# Fitting a nanobody to a fungal lectin domain

How can a binder grip a surface that mixes amides, backbone groups and exposed rings? Polar groups need partners to replace the water they lose, while rings need close packing. That is the problem posed by this largely β-strand site on a jacalin-type lectin domain-containing protein from Sistotremastrum.

Target: MPEIHGTLFLDGKNLAGNFQLNPIKTFVFDGSIGTAIIKESIHTPAVLIYENENQLRGVHKFQAVFGHTQVTVTIDDGVKFSGKINKPFGPIITAHGEGRWATYHPAAQTTLTVQESDN

Starting nanobody: QVQLQESGGGSVQAGGSLKLSCAASGRTSSTYDMGWFRQAPGQDREFVATIYESGSTKYADSVKGRFTISRDNAKNTGYLQMNSLKPEDTAVYYCAAGFLRRGSARDFSTYWGQGTQVTVSS

The predicted pose of the binder on its target:
């Protein structure tokens, strides 16, 4: 089963994933869960598991399981991504939502990307 | 204000080896993925290899088993060890890196190096 490494995000009801196949091709899942479950934001390394790149498009329903050591997102076509969490949420929580895949390529930029923000 | 600088290119005979380096400078973080691409004259730029921050790797089929990508996060440097080189590997090799900012799945940037020539003679 193919894997793409990336990052899992949770902020309020927004559940998202960024999965970079290589530096010029990135798949982003933008989802929303029905209720806010966690007051803290999550930003953690994640692994996407899929069968076919054609699954990484369109609108999908999903289930998110907030376990003791990880969050697992299972999309309605069997695509999954999961990431570790450092702080358990108490009992295991299951949430449902809907989200959408988008594919990003670097724009055909005329110049190299310059710094945009102060680090 | 991230800059990537490739080094290690040159000429070798078929069957030889080269090791490319890609040093990242500027205001970088350790949270990035790095990859190598190559472009032969008259061809499109093609994917060669990528290494995730986790250390996991992916390779193009044409280089699998001959090339090894690695990284040293403390030095913000990536490497491409190229063994068993063939004339078909002749190209300009480009390093690319993708940086993801905290807080948004869409807040990322991709940077390219200037390229280093690799020439493999028969």
């Amino acid at each position: 089963m193919p894997e793409i490494h990336g990052t899992l995000f949770l902020d309020g009801k927004n559940l998202a994933g960024n999965f970079q196949l290589n530096p010029i091709k990135t798949f982003v899942f933008d989802g929303s869960i029905g209720t806010a479950i966690i007051k803290e934001s999550i930003h953690t390394p994640a692994v996407l598991i899929y069968e076919n790149e054609n699954q990484l498009r369109g609108v999908h329903k999903f289930q998110a399981v907030f376990g003791h050591t990880q969050v697992t997102v299972t999309i309605d076509d069997g695509v999954k991504f999961s990431g570790k969490i450092n702080k358990p949420f108490g009992p295991i929580i299951t949430a449902h939502g809907e989200g959408r895949w988008a594919t990003y390529h670097p724009a055909a930029q005329t110049t190299l990307t310059v710094q945009e923000s102060d680090n | 204000q991230v800059q990537l600088q490739e080094s290690g290119g040159g000429s070798v005979q078929a069957g030889g080896s080269l090791k490319l380096s890609c040093a990242a400078s500027g205001r970088t973080s350790s949270t990035y993925d790095m990859g190598w691409f190559r472009q032969a004259p008259g061809q499109d730029r093609e994917f060669v290899a990528t290494i995730y921050e986790s250390g996991s790797t992916k390779y193009a089929d044409s280089v699998k088993g001959r090339f090894t990508i690695s990284r040293d996060n403390a030095k913000n440097t990536g490497y491409l060890q190229m063994n068993s080189l063939k004339p078909e590997d002749t190209a300009v090799y480009y390093c690319a890196a993708g940086f993801l900012r905290r807080g948004s799945a869409r807040d990322f940037s991709t940077y390219w190096g200037q390229g280093t020539q690799v020439t493999v003679s028969s």

All structures and outcomes here come from a computer model, so they are plausible predictions that no experiment has checked. Numbering is sequential along each chain, not by antibody convention. Each mutant is compared with the template, the best binder so far.

## 1. D33N/G98L

What happens with an amide at CDR1 position 33 and leucine at CDR3 position 98?

The mutant ranks higher and becomes the template. Asp33 only packs on the target's Gln20, whereas Asn33 also hydrogen-bonds to its side chain and backbone and reaches Pro23. Leu98 covers both target residues, which glycine hardly reaches. Either substitution could be responsible, and the pose also shifts.

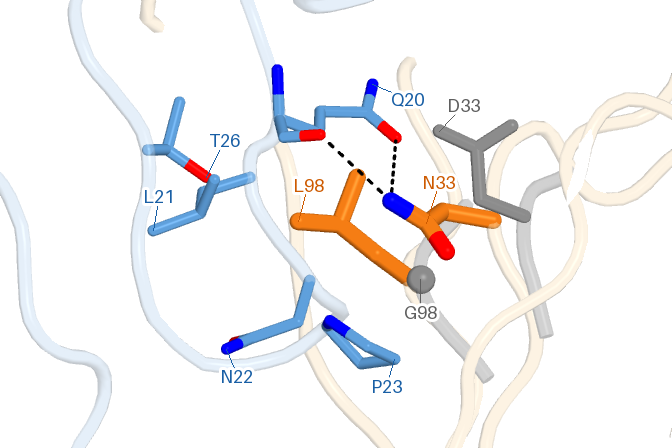
D33N/G98L near target Gln20 and Pro23, with old side chains gray, new ones orange and target residues blue. These views use one predicted model apiece and draw its polar contacts as dashes; some don't hold up in repeat predictions, and the text doesn't count them.

## 2. S104V

How does valine compare with serine in CDR3?

It ranks lower. Both merely graze the target's Phe9, so the extra carbon buys no packing. Elsewhere, binder Asn33 and Tyr52 each lose a hydrogen bond, suggesting an indirect disturbance.

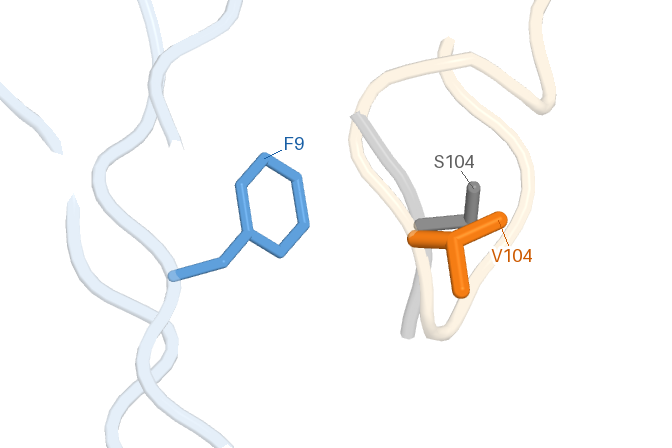
S104V with target Phe9.

## 3. Y52H

What does a smaller ring do in CDR2?

Histidine ranks higher and is kept. Tyrosine hydrogen-bonds to the backbone of target His5 and Gln20, while histidine simply packs on these residues. Binder Ser54 and Ser56 now pack on His5 too, so a closer loop fit may offset the lost bonds.

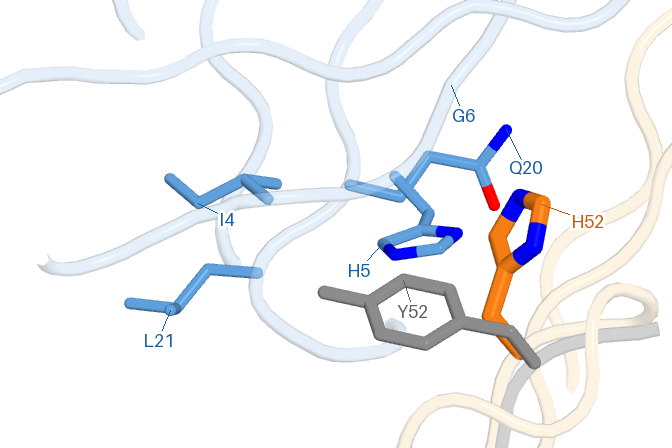
Y52H near target His5 and Gln20.

## 4. Y32Q

What follows from trading a CDR1 ring for a flexible amide?

A higher ranking makes this the new template. Tyr32 scarcely meets the target's Gln20, but Gln32 hydrogen-bonds to it, as paired amides readily do. Binder Arg102 also gains a bond to target His43, though Asn33 loses one to Gln20.

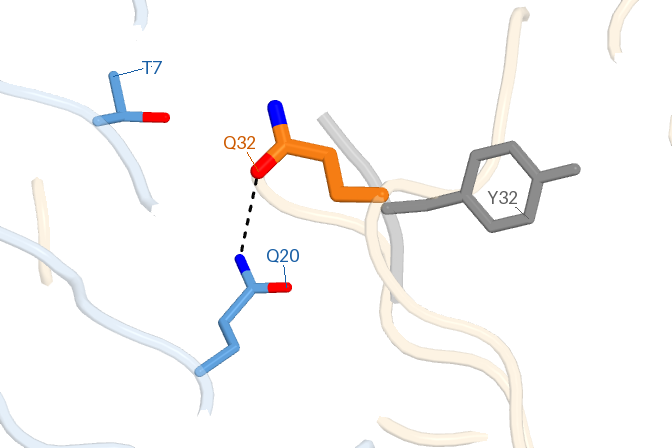
Y32Q with target Thr7 and Gln20.

## 5. A105D

How does a carboxylate fare at CDR3 position 105?

The mutant ranks far lower. Like alanine, aspartate packs on target Phe9 and bonds through its backbone to Asn18. However, the pose shifts, and binder Leu100 loses target Thr7, Phe9 and Asn18. A charge pressed against the phenyl ring probably unsettles the loop.

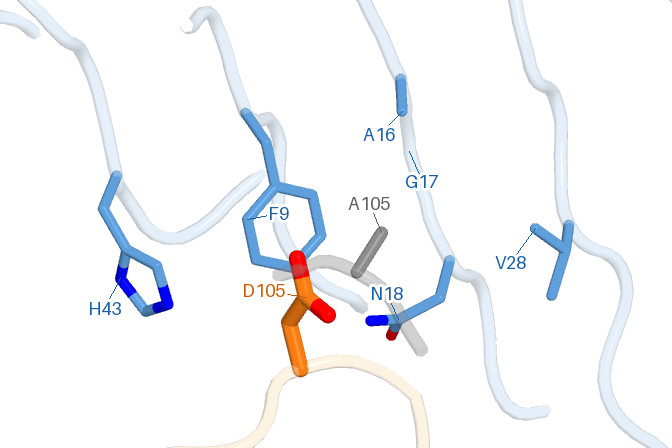
A105D near target Phe9 and Asn18.

## 6. M34F

Does an aromatic side chain matter at CDR1 position 34?

The ranking is essentially unchanged, and methionine stays. Both side chains only skim the target's Pro23. Binder Asn33 regains a hydrogen bond to target Gln20, without evident benefit.

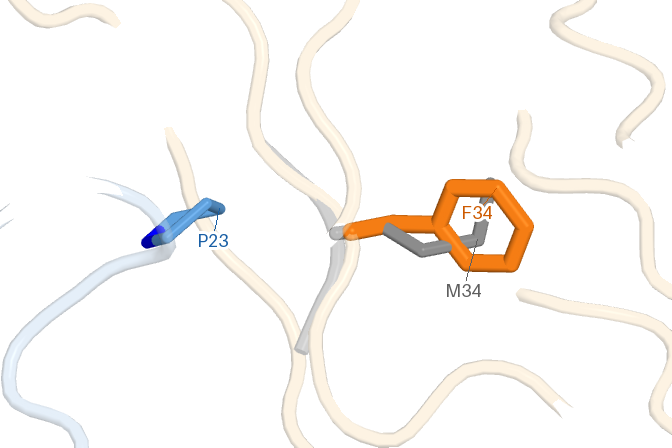
M34F with target Pro23.

## 7. T31S/G103T

What comes of removing a CDR1 methyl group and adding a CDR3 side chain?

The pair ranks higher and is carried forward. Position 31 has no lasting target contact in either form, and position 103 stays on the fringe of target Phe9. The contacts do not explain the gain, though replacing glycine might stiffen CDR3.

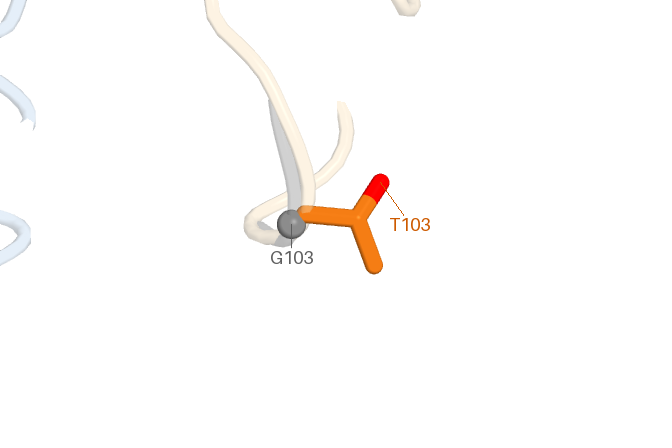
G103T, with no target residue near enough to draw.

## 8. S104R

How does a long, positive side chain fare at position 104?

Arginine ranks lower. It could in principle lie against the ring of target Phe9, but it only brushes it, as serine does. The contacts leave the drop unexplained.

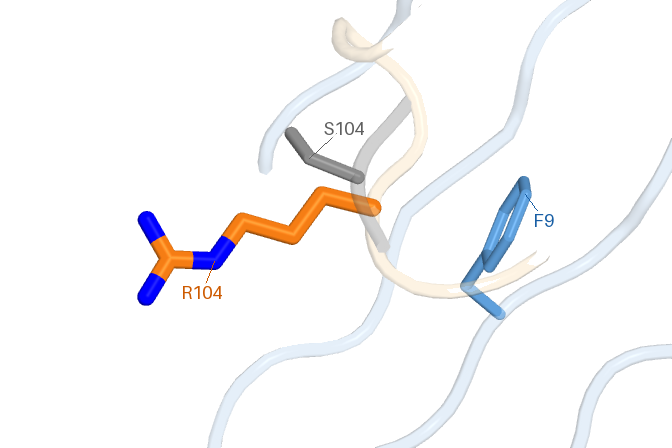
S104R with target Phe9.

## 9. S104F/T110Y

What do two more aromatic rings do in CDR3?

Together they rank lower. Phe104 remains marginal to target Phe9. Thr110 packs on target Pro23 and hydrogen-bonds to its backbone, and Tyr110 trades both contacts for packing on Pro106 and Leu112. That may be a poor exchange, but position 104 could also be responsible.

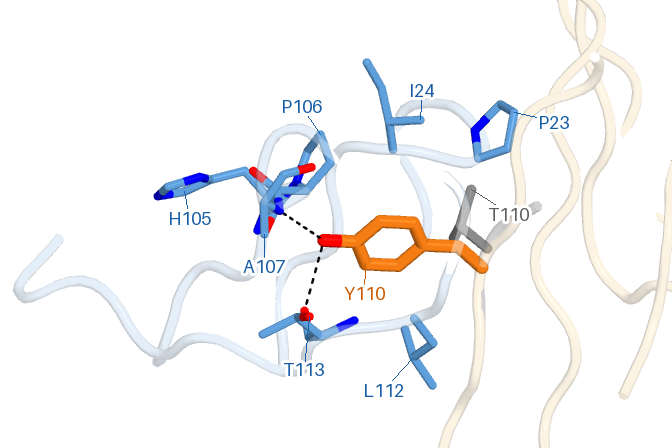
T110Y near target Pro23, Pro106 and Leu112.

## 10. N33V/T50L

How do nonpolar replacements in CDR1 and CDR2 compare?

They rank far lower. Val33 lacks asparagine's hydrogen bond to the backbone of target Gln20 and its contact with Asn22. Leu50 packs on Asn22 as threonine does, but binder Phe47 loses that contact. These target amides may prefer polar neighbors, though the substitutions cannot be judged separately.

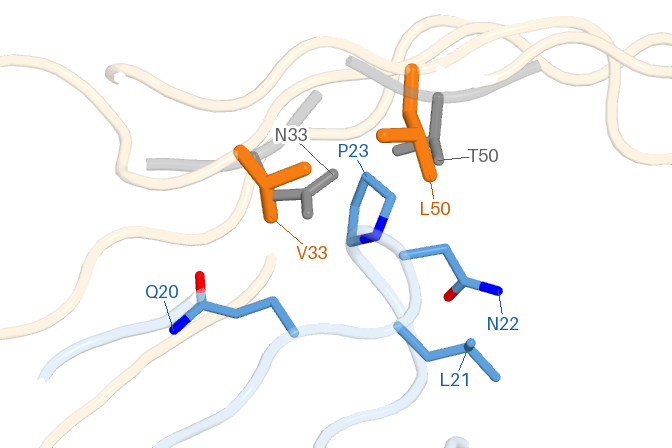
N33V/T50L along target Gln20 to Pro23.

## 11. H52Y/S56G

What if tyrosine returns to CDR2 alongside a glycine?

The mutant ranks about level, so the template stands. Tyr52 adds to histidine's packing and restores hydrogen bonds to the backbone of target His5 and Gln20. Gly56 gives up serine's contact with His5. Gains and losses may cancel.

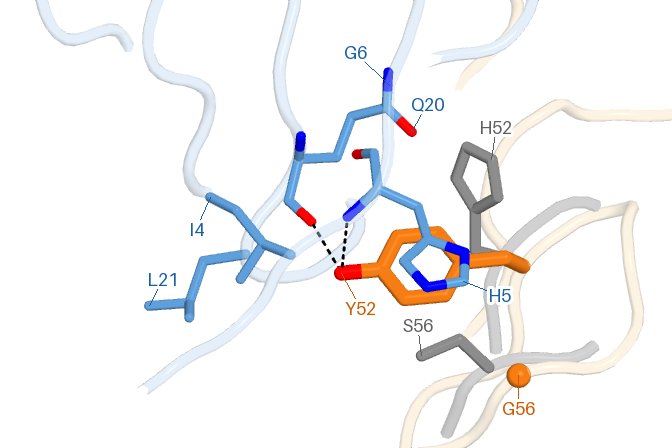
H52Y/S56G near target Ile4, His5 and Gln20.

## 12. R106W

What happens when tryptophan replaces a CDR3 arginine?

The design ranks lower. Arg106 forms a salt bridge with target Asp30. Trp106 offers a neutral hydrogen bond instead and adds packing on Val28, Ala102 and Tyr104. Covering more surface does not help here, perhaps because the bulky indole fits awkwardly.

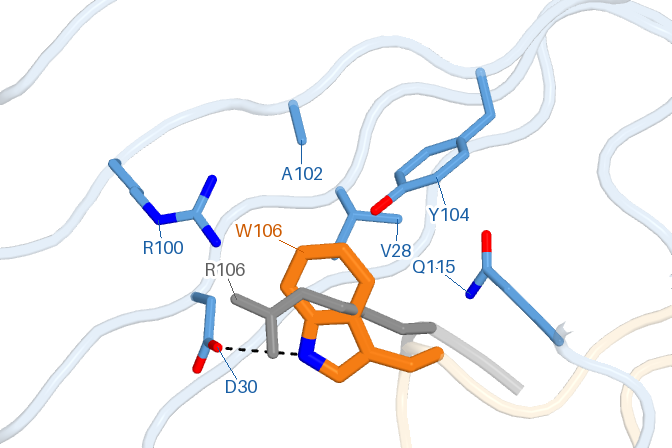
R106W near target Val28, Asp30 and Tyr104.

## 13. F108I

How does a branched chain compare with a ring at CDR3 position 108?

Isoleucine ranks lower. Both pack on the target's Thr26 and Tyr104, so the difference presumably lies in shape, with a flat ring better matching the tyrosine.

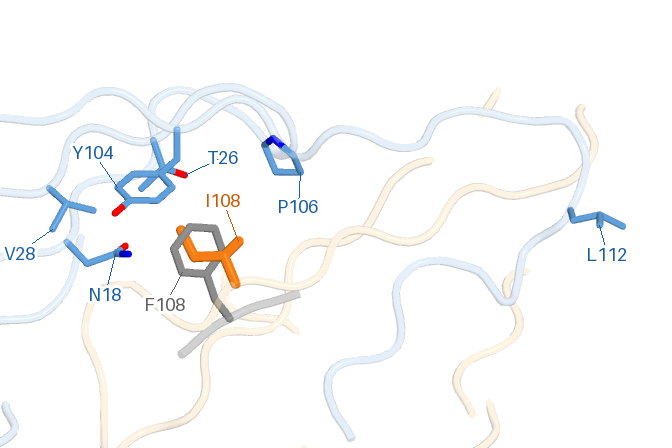
F108I near target Thr26 and Tyr104.

## 14. N33V/L100Y

What results from valine in CDR1 together with tyrosine in CDR3?

This mutant ranks lower. Tyr100 keeps leucine's packing on target Phe9 and Asn18 and adds hydrogen bonds to Thr7 and Gln20. Val33 again forfeits the bond to the Gln20 backbone. Both Val33 mutants fall, which casts suspicion on valine without isolating it.

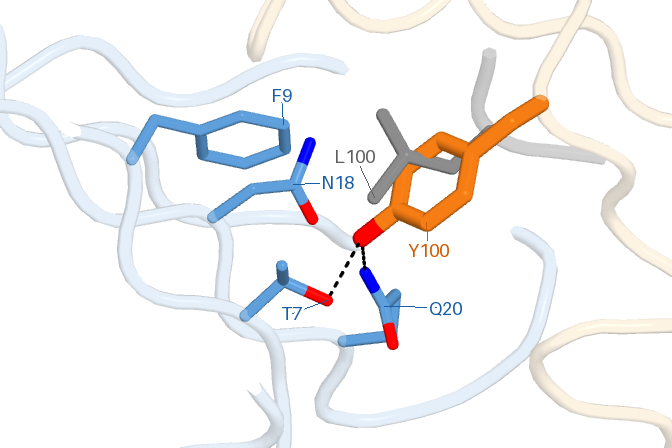
L100Y with target Thr7, Phe9, Asn18 and Gln20.

## 15. G35K/S104D

How do a lysine in CDR1 and an aspartate in CDR3 fare?

They rank far lower, and the model cannot place the binder reliably. In the template, Gly35 and Ser104 lie just at the edge of target Pro23 and Phe9, respectively. Lysine might crowd the interface, but without a dependable structure that is conjecture.

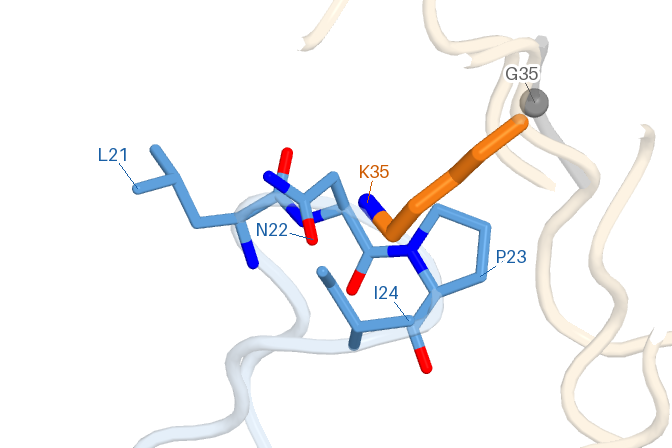
G35K, overlaid on the template's pose, near target Asn22 and Pro23.

## 16. R106Y

What does tyrosine do at position 106?

It ranks about the same, and arginine is retained. Tyr106 replaces the salt bridge to target Asp30 with a hydrogen bond and adds packing on Val28 and Tyr104. Positive charge thus seems dispensable, and tyrosine may fit better than the larger tryptophan.

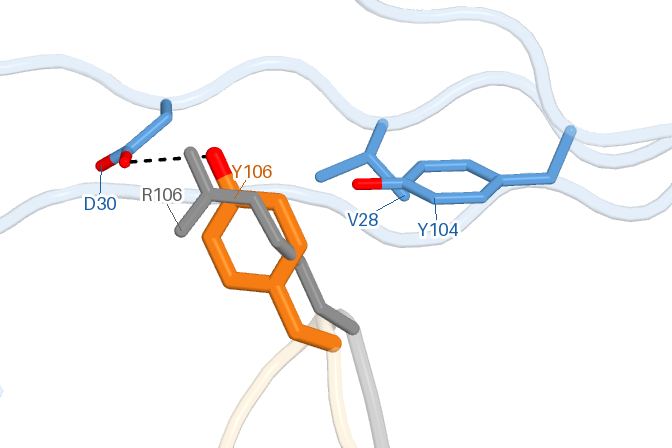
R106Y with target Val28, Asp30 and Tyr104.

## 17. S54Y/L98I

What follows from a ring in CDR2 and a leucine isomer in CDR3?

The combination ranks far lower. Tyr54 abandons serine's hydrogen bond to target His5 and packs on Pro45. Ile98, which branches nearer the backbone, keeps target Gln20 but loses Pro23. Either loss could account for the fall.

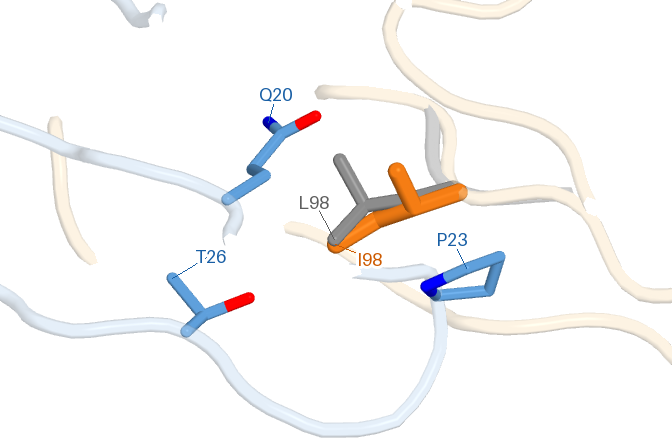
L98I with target Gln20, Pro23 and Thr26.

## What the target wants

The best design is mutant 7, carrying T31S/Y32Q/D33N/Y52H/G98L/G103T. It ranks far higher than the start, and its interface is predicted with confidence.

Final nanobody: QVQLQESGGGSVQAGGSLKLSCAASGRTSSSQNMGWFRQAPGQDREFVATIHESGSTKYADSVKGRFTISRDNAKNTGYLQMNSLKPEDTAVYYCAALFLRRTSARDFSTYWGQGTQVTVSS

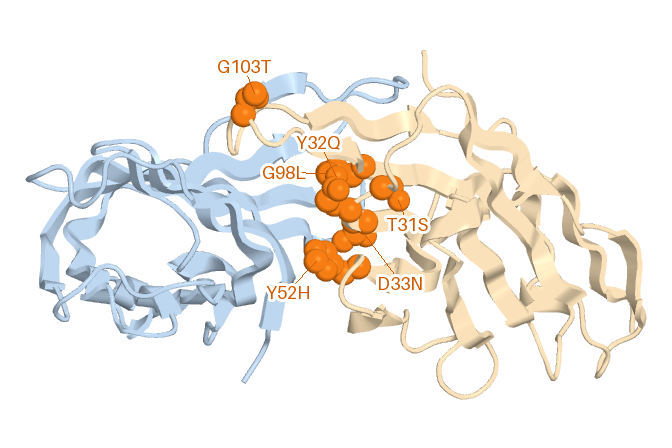
The final complex, with the target pale blue, the binder pale orange and substituted side chains as orange spheres.

The predictions favor a mixed grip on the target's Gln20–Ile24 stretch. Binder Asn33 and Thr110 hydrogen-bond to its backbone, while Leu98 and the framework's Phe37, Phe47 and Trp112 supply nonpolar packing. Glutamine is preferred to tyrosine at binder position 32, although its hydrogen bond does not persist in the final model.

Around target His5, the favored arrangement is the binder's compact His52 with small, polar Ser54 and Ser56. Target Phe9 and Asn18 are met by the binder's nonpolar Leu100 and Ala105. Target Asp30 suits arginine or tyrosine at binder position 106, and target Tyr104 suits the ring of binder Phe108.

In the binder, the predictions argue against aspartate at 105, tryptophan at 106, isoleucine at 108, and valine or arginine in place of Ser104. More tentatively, because these substitutions appear only in pairs, they discourage valine at 33, lysine at 35, and changes that give up the contacts of Ser54, Leu98 or Thr110.